# Mutating a nanobody against a Microbacteriaceae DNA binding domain-containing protein

Target sequence: MDEDFIEGVHAVVEGVPPGHVIAYSQVAALIGSRSARGVGRVMRYYGSALPWWRVVRSDGVVPAERAARAAAHYDAEGTPYTVTANGLRLGRAAFTD

Starting nanobody (VHH) sequence: QVQLVESGGGLVQAGGSLRLSCTASGRTDSIFVMAWFRQAPGKERDRVSAIIVSTGFKWYHDSVKGRFTISRDNAKNTVYLQMNSLKPEDTAVYYCAAIVFSRGGGNGFKLYWGQGTQVTVSS

This is the structural model for those sequences.
């Protein structure tokens, strides 16, 4: 995996502030890639030291096996979420323009 | 909630240089990324360069690496694109963009655009 790609993913993910999440595809797009799957690989192999709970699926779903750990972080950071049958879901951010 | 004002476009001969500026106003404290895009006639809008505000990480499209430099003046909420060694294929409308997180948190961000500034590189 390209070292520049890994560095870019780290930079984006570390830059997401508390209370916010973004999708794997959005991380990819921010570094000029179409590879959301590549972002997932970086997070799986290198992501233990990163705020991994701030990167989610585009539908906002966090699967059950990660839900409790993620929720602890969301509670601490004030990140809004709902509990679902399949885990939890991060609702879309609201913008008032 | 964020307004972007671009300047610095114009007509230049191949091999020349231009410096684009983009100043953000409004809710600038929520800006995550500032970026430059460009759109040539009949083509899709492509990302040229970006800077992540909190980390200073800079990204460049391969076609501009070594020729273009993005930088940011945090005090003025201004991003610059120094364009050197310009080529006719760099001809496009250049747009500044800001990626902004909501005040309330949650999933996703919003993209704000400037009006665009024309860059024309003659051979």

The target was a methylated-DNA-[protein]-cysteine S-methyltransferase DNA binding domain-containing protein from Microbacteriaceae. Initially, the binder's CDR1 and CDR2 covered a helical patch around target Ala11, Val12 and Leu30, while CDR3 ran along loops bearing target His20, Val21 and Phe95. Numbering is sequential along each chain, with no antibody scheme.

All structures and binding outcomes here are predictions, with no experimental measurements behind them.

## S102D

Put simply, S102D was predicted to make the binder stick far less tightly. Ser102 in CDR3 had packed against target Phe95 and hydrogen-bonded through its backbone to His20. The variant had no reliable pose, perhaps because a charge was costly beside that aromatic ring. The starting design remained the running best.

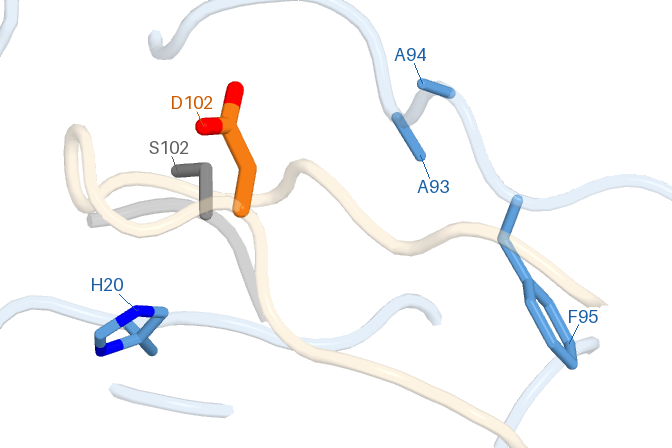
S102D near target His20 and Phe95, with the old side chain gray, the new one orange and target residues blue. Dashes in these pictures mark polar contacts in a single prediction; some don't hold up in repeat predictions, and the text doesn't count them.

## T55L/G105F

Under T55L/G105F, the modelled interaction was strongly disfavoured. Thr55 in CDR2 had grazed target Ala11 and Gly15, and Gly105 in CDR3 had brushed Gly19 and His20. The variant could not be placed confidently and was dropped. Either larger side chain may have lacked room.

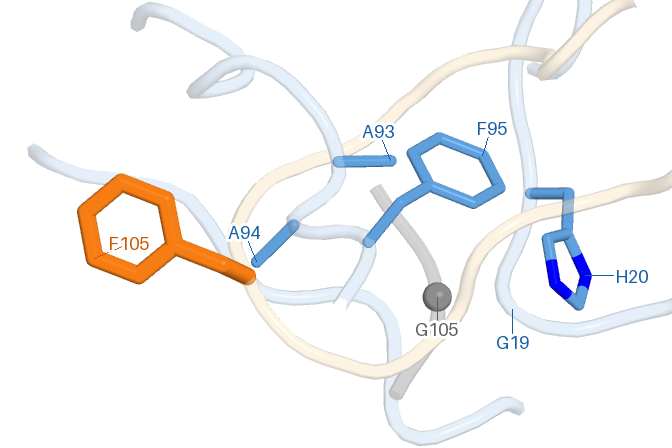
G105F laid onto the earlier pose, near target Gly19, His20 and Phe95.

## F57Y/N107P

Predicted engagement by F57Y/N107P intensified. In CDR2, Tyr57 kept the phenylalanine's packing on target Gly8 and Ala11 but left Glu7. In CDR3, Pro107 gave up the asparagine's backbone bonds to target Gly91 and Ala93, yet kept Val21 and reached Ile22, Ala23, Val56, Ser58 and Gly60. That largely nonpolar pocket plausibly suited a ring, though neither mutation could be credited alone. The pair became the running best.

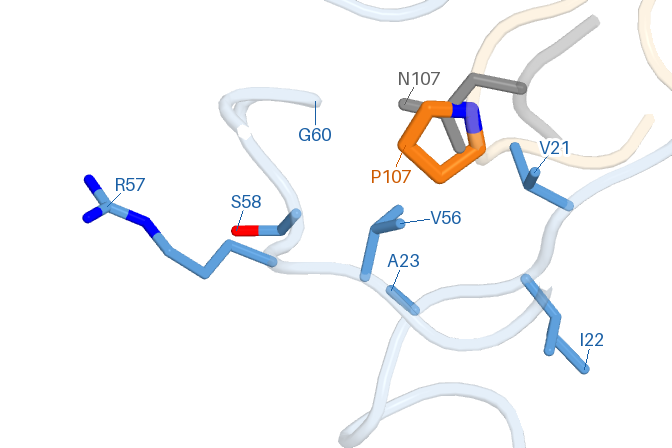
N107P among target Val21, Ile22, Val56 and Ser58.

## V33L

Computed affinity following V33L fell sharply against the running best. Val33 in CDR1 had packed on target Leu30, which leucine only grazed, and neighbouring binder Phe32 lost target Ile22. The longer side chain may have unsettled the loop, and valine stayed.

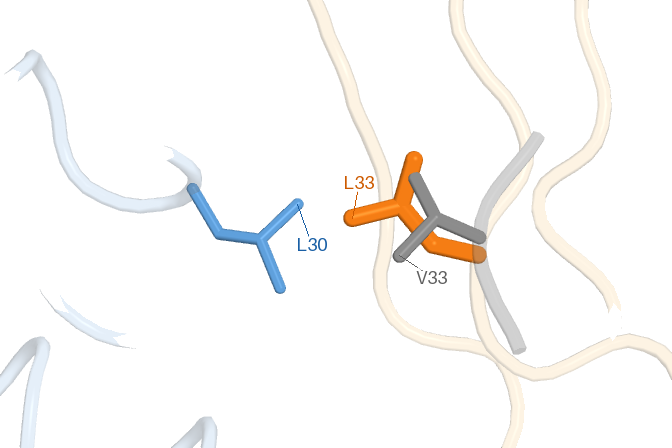
V33L beside target Leu30.

## I52V

Predicted binding by I52V surpassed that of the running best. Ile52 in CDR2 had packed on target Val12, whereas valine only brushed Ala11, Val12 and Gly15. However, binder Thr55 gained a hydrogen bond to the target Ala11 backbone, and binder Tyr57 reached Val12. Removing a methyl group apparently let these neighbours settle closer. I52V was carried forward.

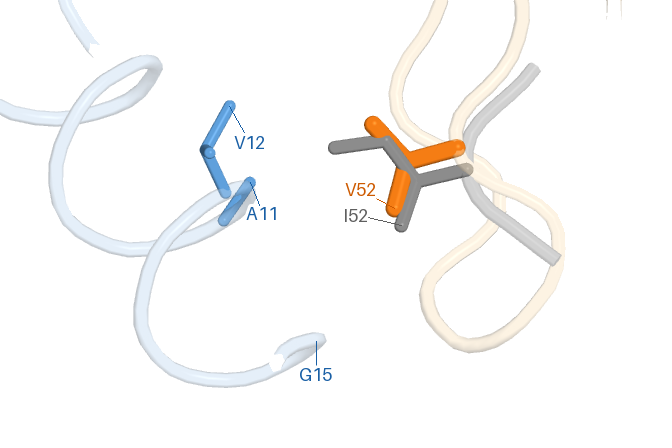
I52V facing target Ala11, Val12 and Gly15.

## G106R/P107I

The predicted effect of G106R/P107I was highly unfavourable. Arg106 packed on target Arg92 and Phe95, where glycine had made only light contacts nearby. Ile107 reached target Leu90 but lost Ile22, Ala23 and Ser58. Poorer pocket filling or the pairing of like charges could explain the loss, and neither mutation was kept.

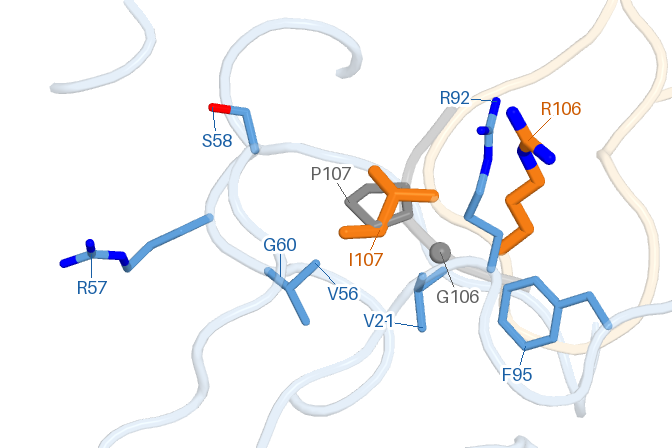
G106R/P107I near target Val21, Val56, Arg92 and Phe95.

## Y57F/R103Y

Put simply, Y57F/R103Y was expected to loosen the binder's grip considerably. Phe57 held target Gly8, Ala11 and Ile31 but lost Val12. In CDR3, Tyr103 made no steady contact, whereas the arginine's backbone had bonded to target Arg92. Either loss might have mattered, and the running best stood.

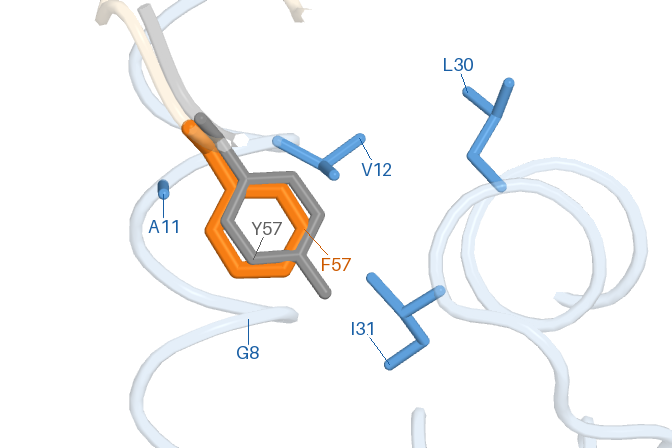
Y57F against target Gly8, Ala11, Val12 and Ile31.

## Y57H

Under Y57H, the predicted interaction was heavily disfavoured. Tyrosine had spanned target Gly8, Ala11, Val12 and Ile31, but histidine retained only Ala11, and binder Thr55 lost its hydrogen bond. The smaller, more polar ring seemed a poor cover for this hydrophobic patch and was set aside.

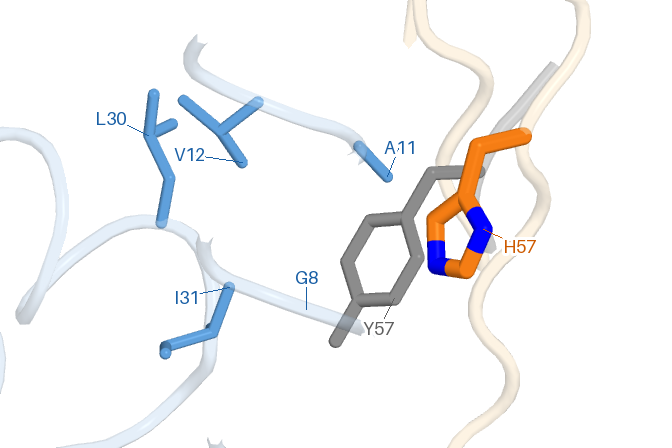
Y57H near target Gly8, Ala11 and Ile31.

## Y57I

Modelled engagement by Y57I waned greatly. Isoleucine also reached only target Ala11. Binder Thr55 lost its hold on Ala11 and Glu14, and binder Trp59 stopped packing on Ile31, despite gains in CDR3. Hydrophobicity alone appeared insufficient without a broad ring, so Tyr57 stayed.

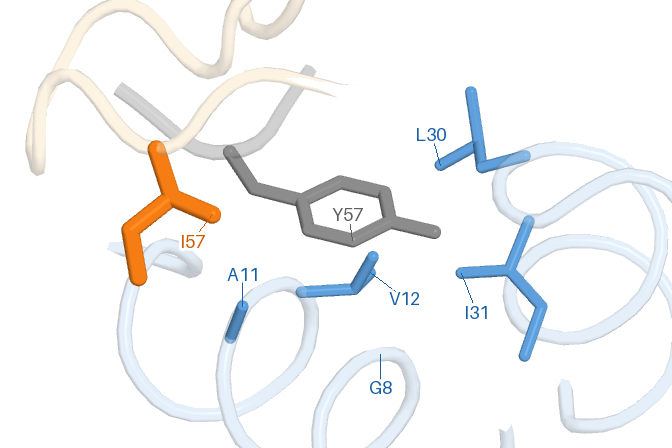
Y57I near target Ala11, Val12 and Ile31.

## R103G/G105P/P107E

Predicted affinity following R103G/G105P/P107E dropped far below the running best's. The pose shifted, Pro105 met target Phe95, and neither Gly103 nor Glu107 held a steady contact. The vacated pocket and lost backbone bonds to target Arg92 were both plausible causes. All three mutations were discarded.

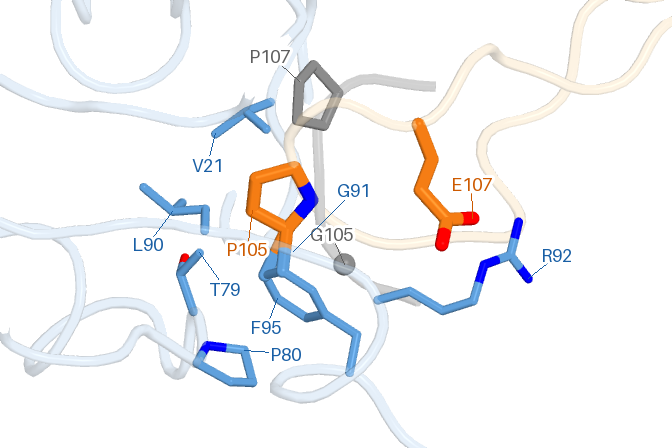
G105P/P107E near target Val21, Leu90, Arg92 and Phe95.

## P107G

Computed binding by P107G trailed that of the running best. Glycine left the proline's pocket and merely skimmed target Val21 and Ala93 to Phe95. In the shifted pose, binder Gly106 gained backbone bonds to target Gly19 and Val21, but those to Arg92 disappeared. The pocket seemed to need a side chain, and proline was retained.

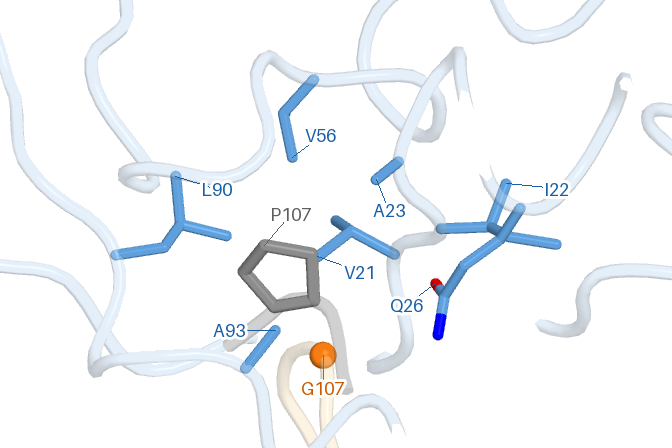
P107G near target Val21, Ile22, Val56 and Ala93.

## G105P

G105P had a strongly unfavourable predicted effect. Proline packed on target Pro80 and Gly91, which glycine had only brushed, but binder Arg103 and Gly104 lost their backbone bonds to target Arg92. Proline's restricted backbone probably distorted the turn, so Gly105 stayed.

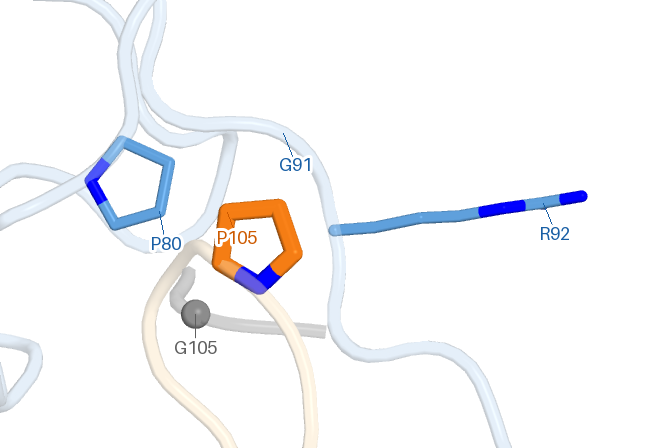
G105P beside target Pro80, Gly91 and Arg92.

## F101D/G105L

Put simply, F101D/G105L made the binder stick much less tightly in the prediction. Phe101 in CDR3 had rested on target Val16, Pro17 and His20, with Gly105 close to Pro80. No dependable pose emerged, and the pair was dropped. Either a charge on that largely nonpolar surface or a crowded turn could have been responsible.

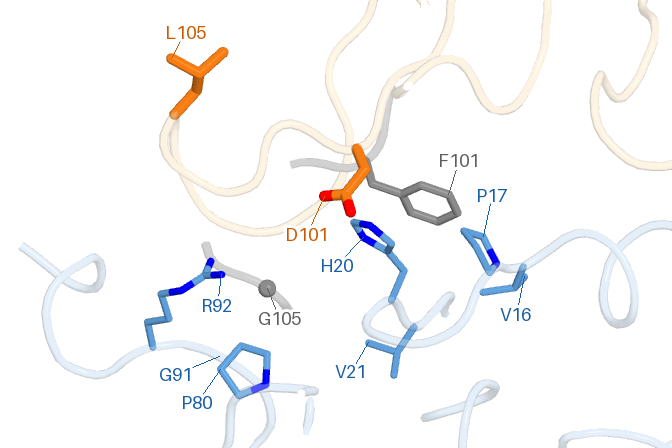
F101D/G105L laid onto the earlier pose, near target Val16, Pro17, His20 and Pro80.

## G106L/G108V/F109Y

Under G106L/G108V/F109Y, the computed interaction was sharply disfavoured. Leu106 and Val108 touched the target only lightly, as the glycines had. Tyr109 kept target Gln26 but lost the phenylalanine's packing on Ile22 and Leu30. CDR3 may have sacrificed flexibility without gaining packing, and none of these mutations was kept.

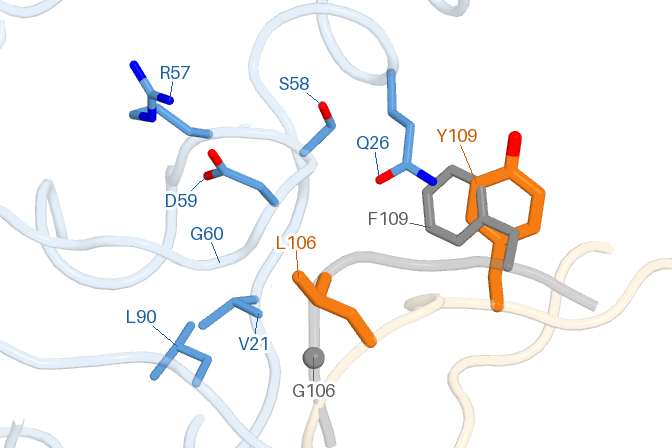
G106L/F109Y near target Val21, Gln26 and Asp59.

## V52A/G108D

Expected engagement by V52A/G108D waned steeply. Ala52 lost valine's light contacts, while binder Thr55 left target Glu14 and binder Tyr57 left Val12. Asp108, like glycine, just grazed target Gln26. Alanine may have been too small to support CDR2, although the aspartate could also have contributed. The running best was unchanged.

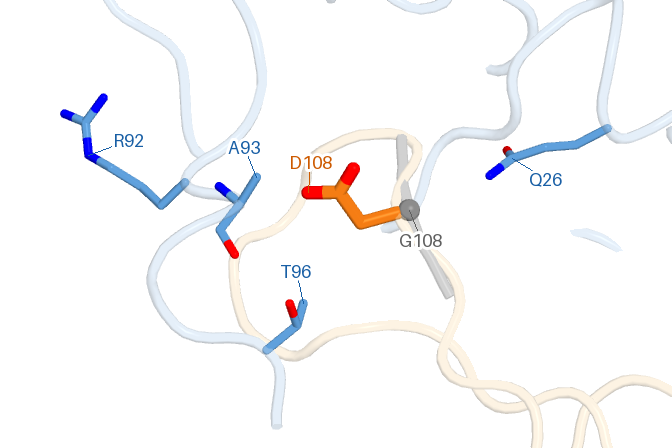
G108D near target Gln26, Arg92 and Ala93.

## T55W

Modelled affinity following T55W decreased greatly relative to the running best. Thr55 had hydrogen-bonded to the target Ala11 backbone and packed on Glu14. Tryptophan gave no trustworthy pose, probably being too bulky so close to the helix, and threonine stayed.

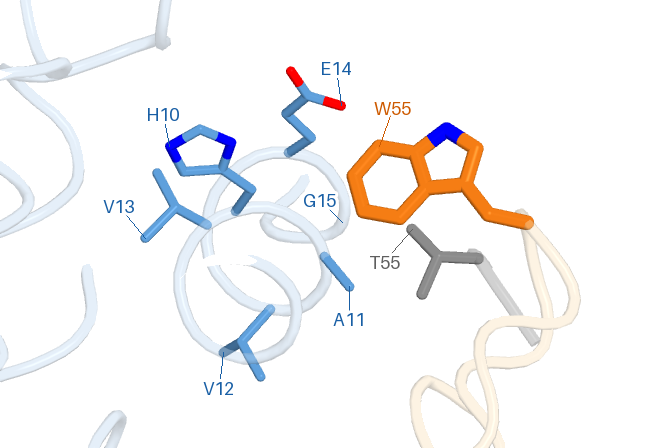
T55W beside target Ala11, Glu14 and Gly15.

## R103K

Predicted binding by R103K resembled that of the running best. Lysine made no steady contact, whereas arginine had bonded to target Arg92 through its backbone. That bond therefore seemed dispensable by itself. With no clear gain, Arg103 was retained.

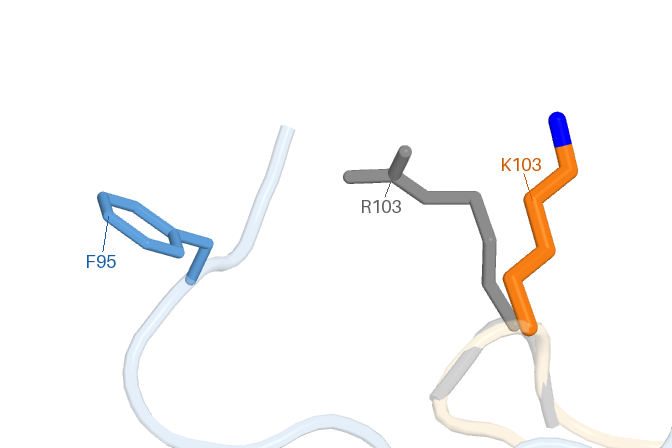
R103K near target Phe95.

## R103E/P107Y/F109E

The predicted effect of R103E/P107Y/F109E was favourable. Tyr107 kept the proline's pocket contacts and added target Leu90 and Arg92. It also hydrogen-bonded to the Ser58 backbone and restored the main-chain bonds to Gly91 and Ala93. Glu109 traded packing on target Ile22 and Leu30 for a hydrogen bond to Gln26, while Glu103 made no steady contact.

Tyrosine offers a large ring, a hydroxyl and the backbone NH that proline lacks, making it a plausible contributor, though its effect was not isolated. This variant became the running best.

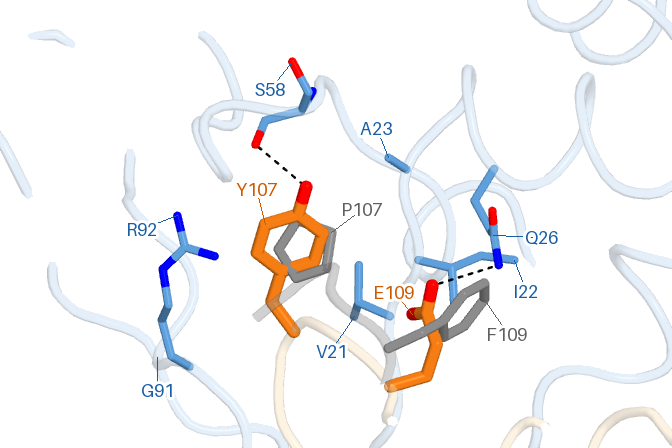
P107Y/F109E among target Val21, Gln26, Ser58 and Arg92.

## Y107D

Put simply, Y107D was predicted to weaken binding severely. The tyrosine's extensive packing and hydrogen bonds gave way to a variant with no credible pose. A short, charged side chain probably could neither fill the pocket nor tolerate burial there, so Tyr107 stayed.

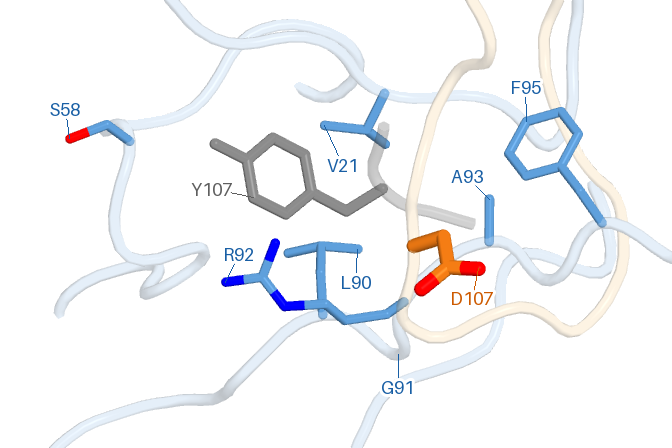
Y107D laid onto the earlier pose, near target Val21, Ser58, Leu90 and Arg92.

## Final design

The overall best carried I52V/F57Y/R103E/N107Y/F109E relative to the start. It had a confidently modelled interface and far better predicted binding than the starting design.

Final sequence: QVQLVESGGGLVQAGGSLRLSCTASGRTDSIFVMAWFRQAPGKERDRVSAIVVSTGYKWYHDSVKGRFTISRDNAKNTVYLQMNSLKPEDTAVYYCAAIVFSEGGGYGEKLYWGQGTQVTVSS

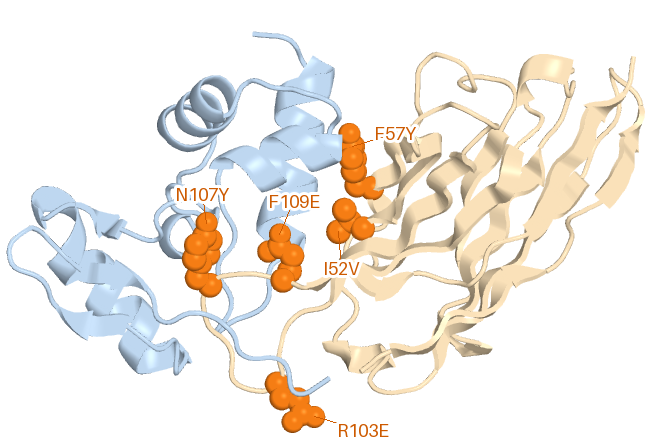
The final complex, with the target pale blue, the binder pale orange and side chains that differ from the start as orange spheres.

## What the target favoured

In CDR3, the predictions favoured a ring at binder position 107, filling the pocket around target Val21, Val56 and Ser58, with tyrosine in the best design. Binder Gly106 and Gly108 bonded to the target backbone, Phe101 covered target Pro17 and His20, and Glu109 bonded to target Gln26. Binder Lys110 and Tyr112 held target Asp97 but were never varied.

On the helical patch, the predictions favoured a broad aromatic side chain at binder position 57, tyrosine in the best design, supported by compact Val33, Val52 and Thr55. Binder Phe32 and Trp59, also never varied, added hydrophobic packing.

The predictions argued against aspartate at binder positions 102 and 107, glycine at 107, proline at 105, leucine at 33, tryptophan at 55, and histidine or isoleucine at 57. Every variant that replaced Gly105, Gly106 or Gly108 also fared much worse, although most carried other mutations, so those positions appeared best left as glycine.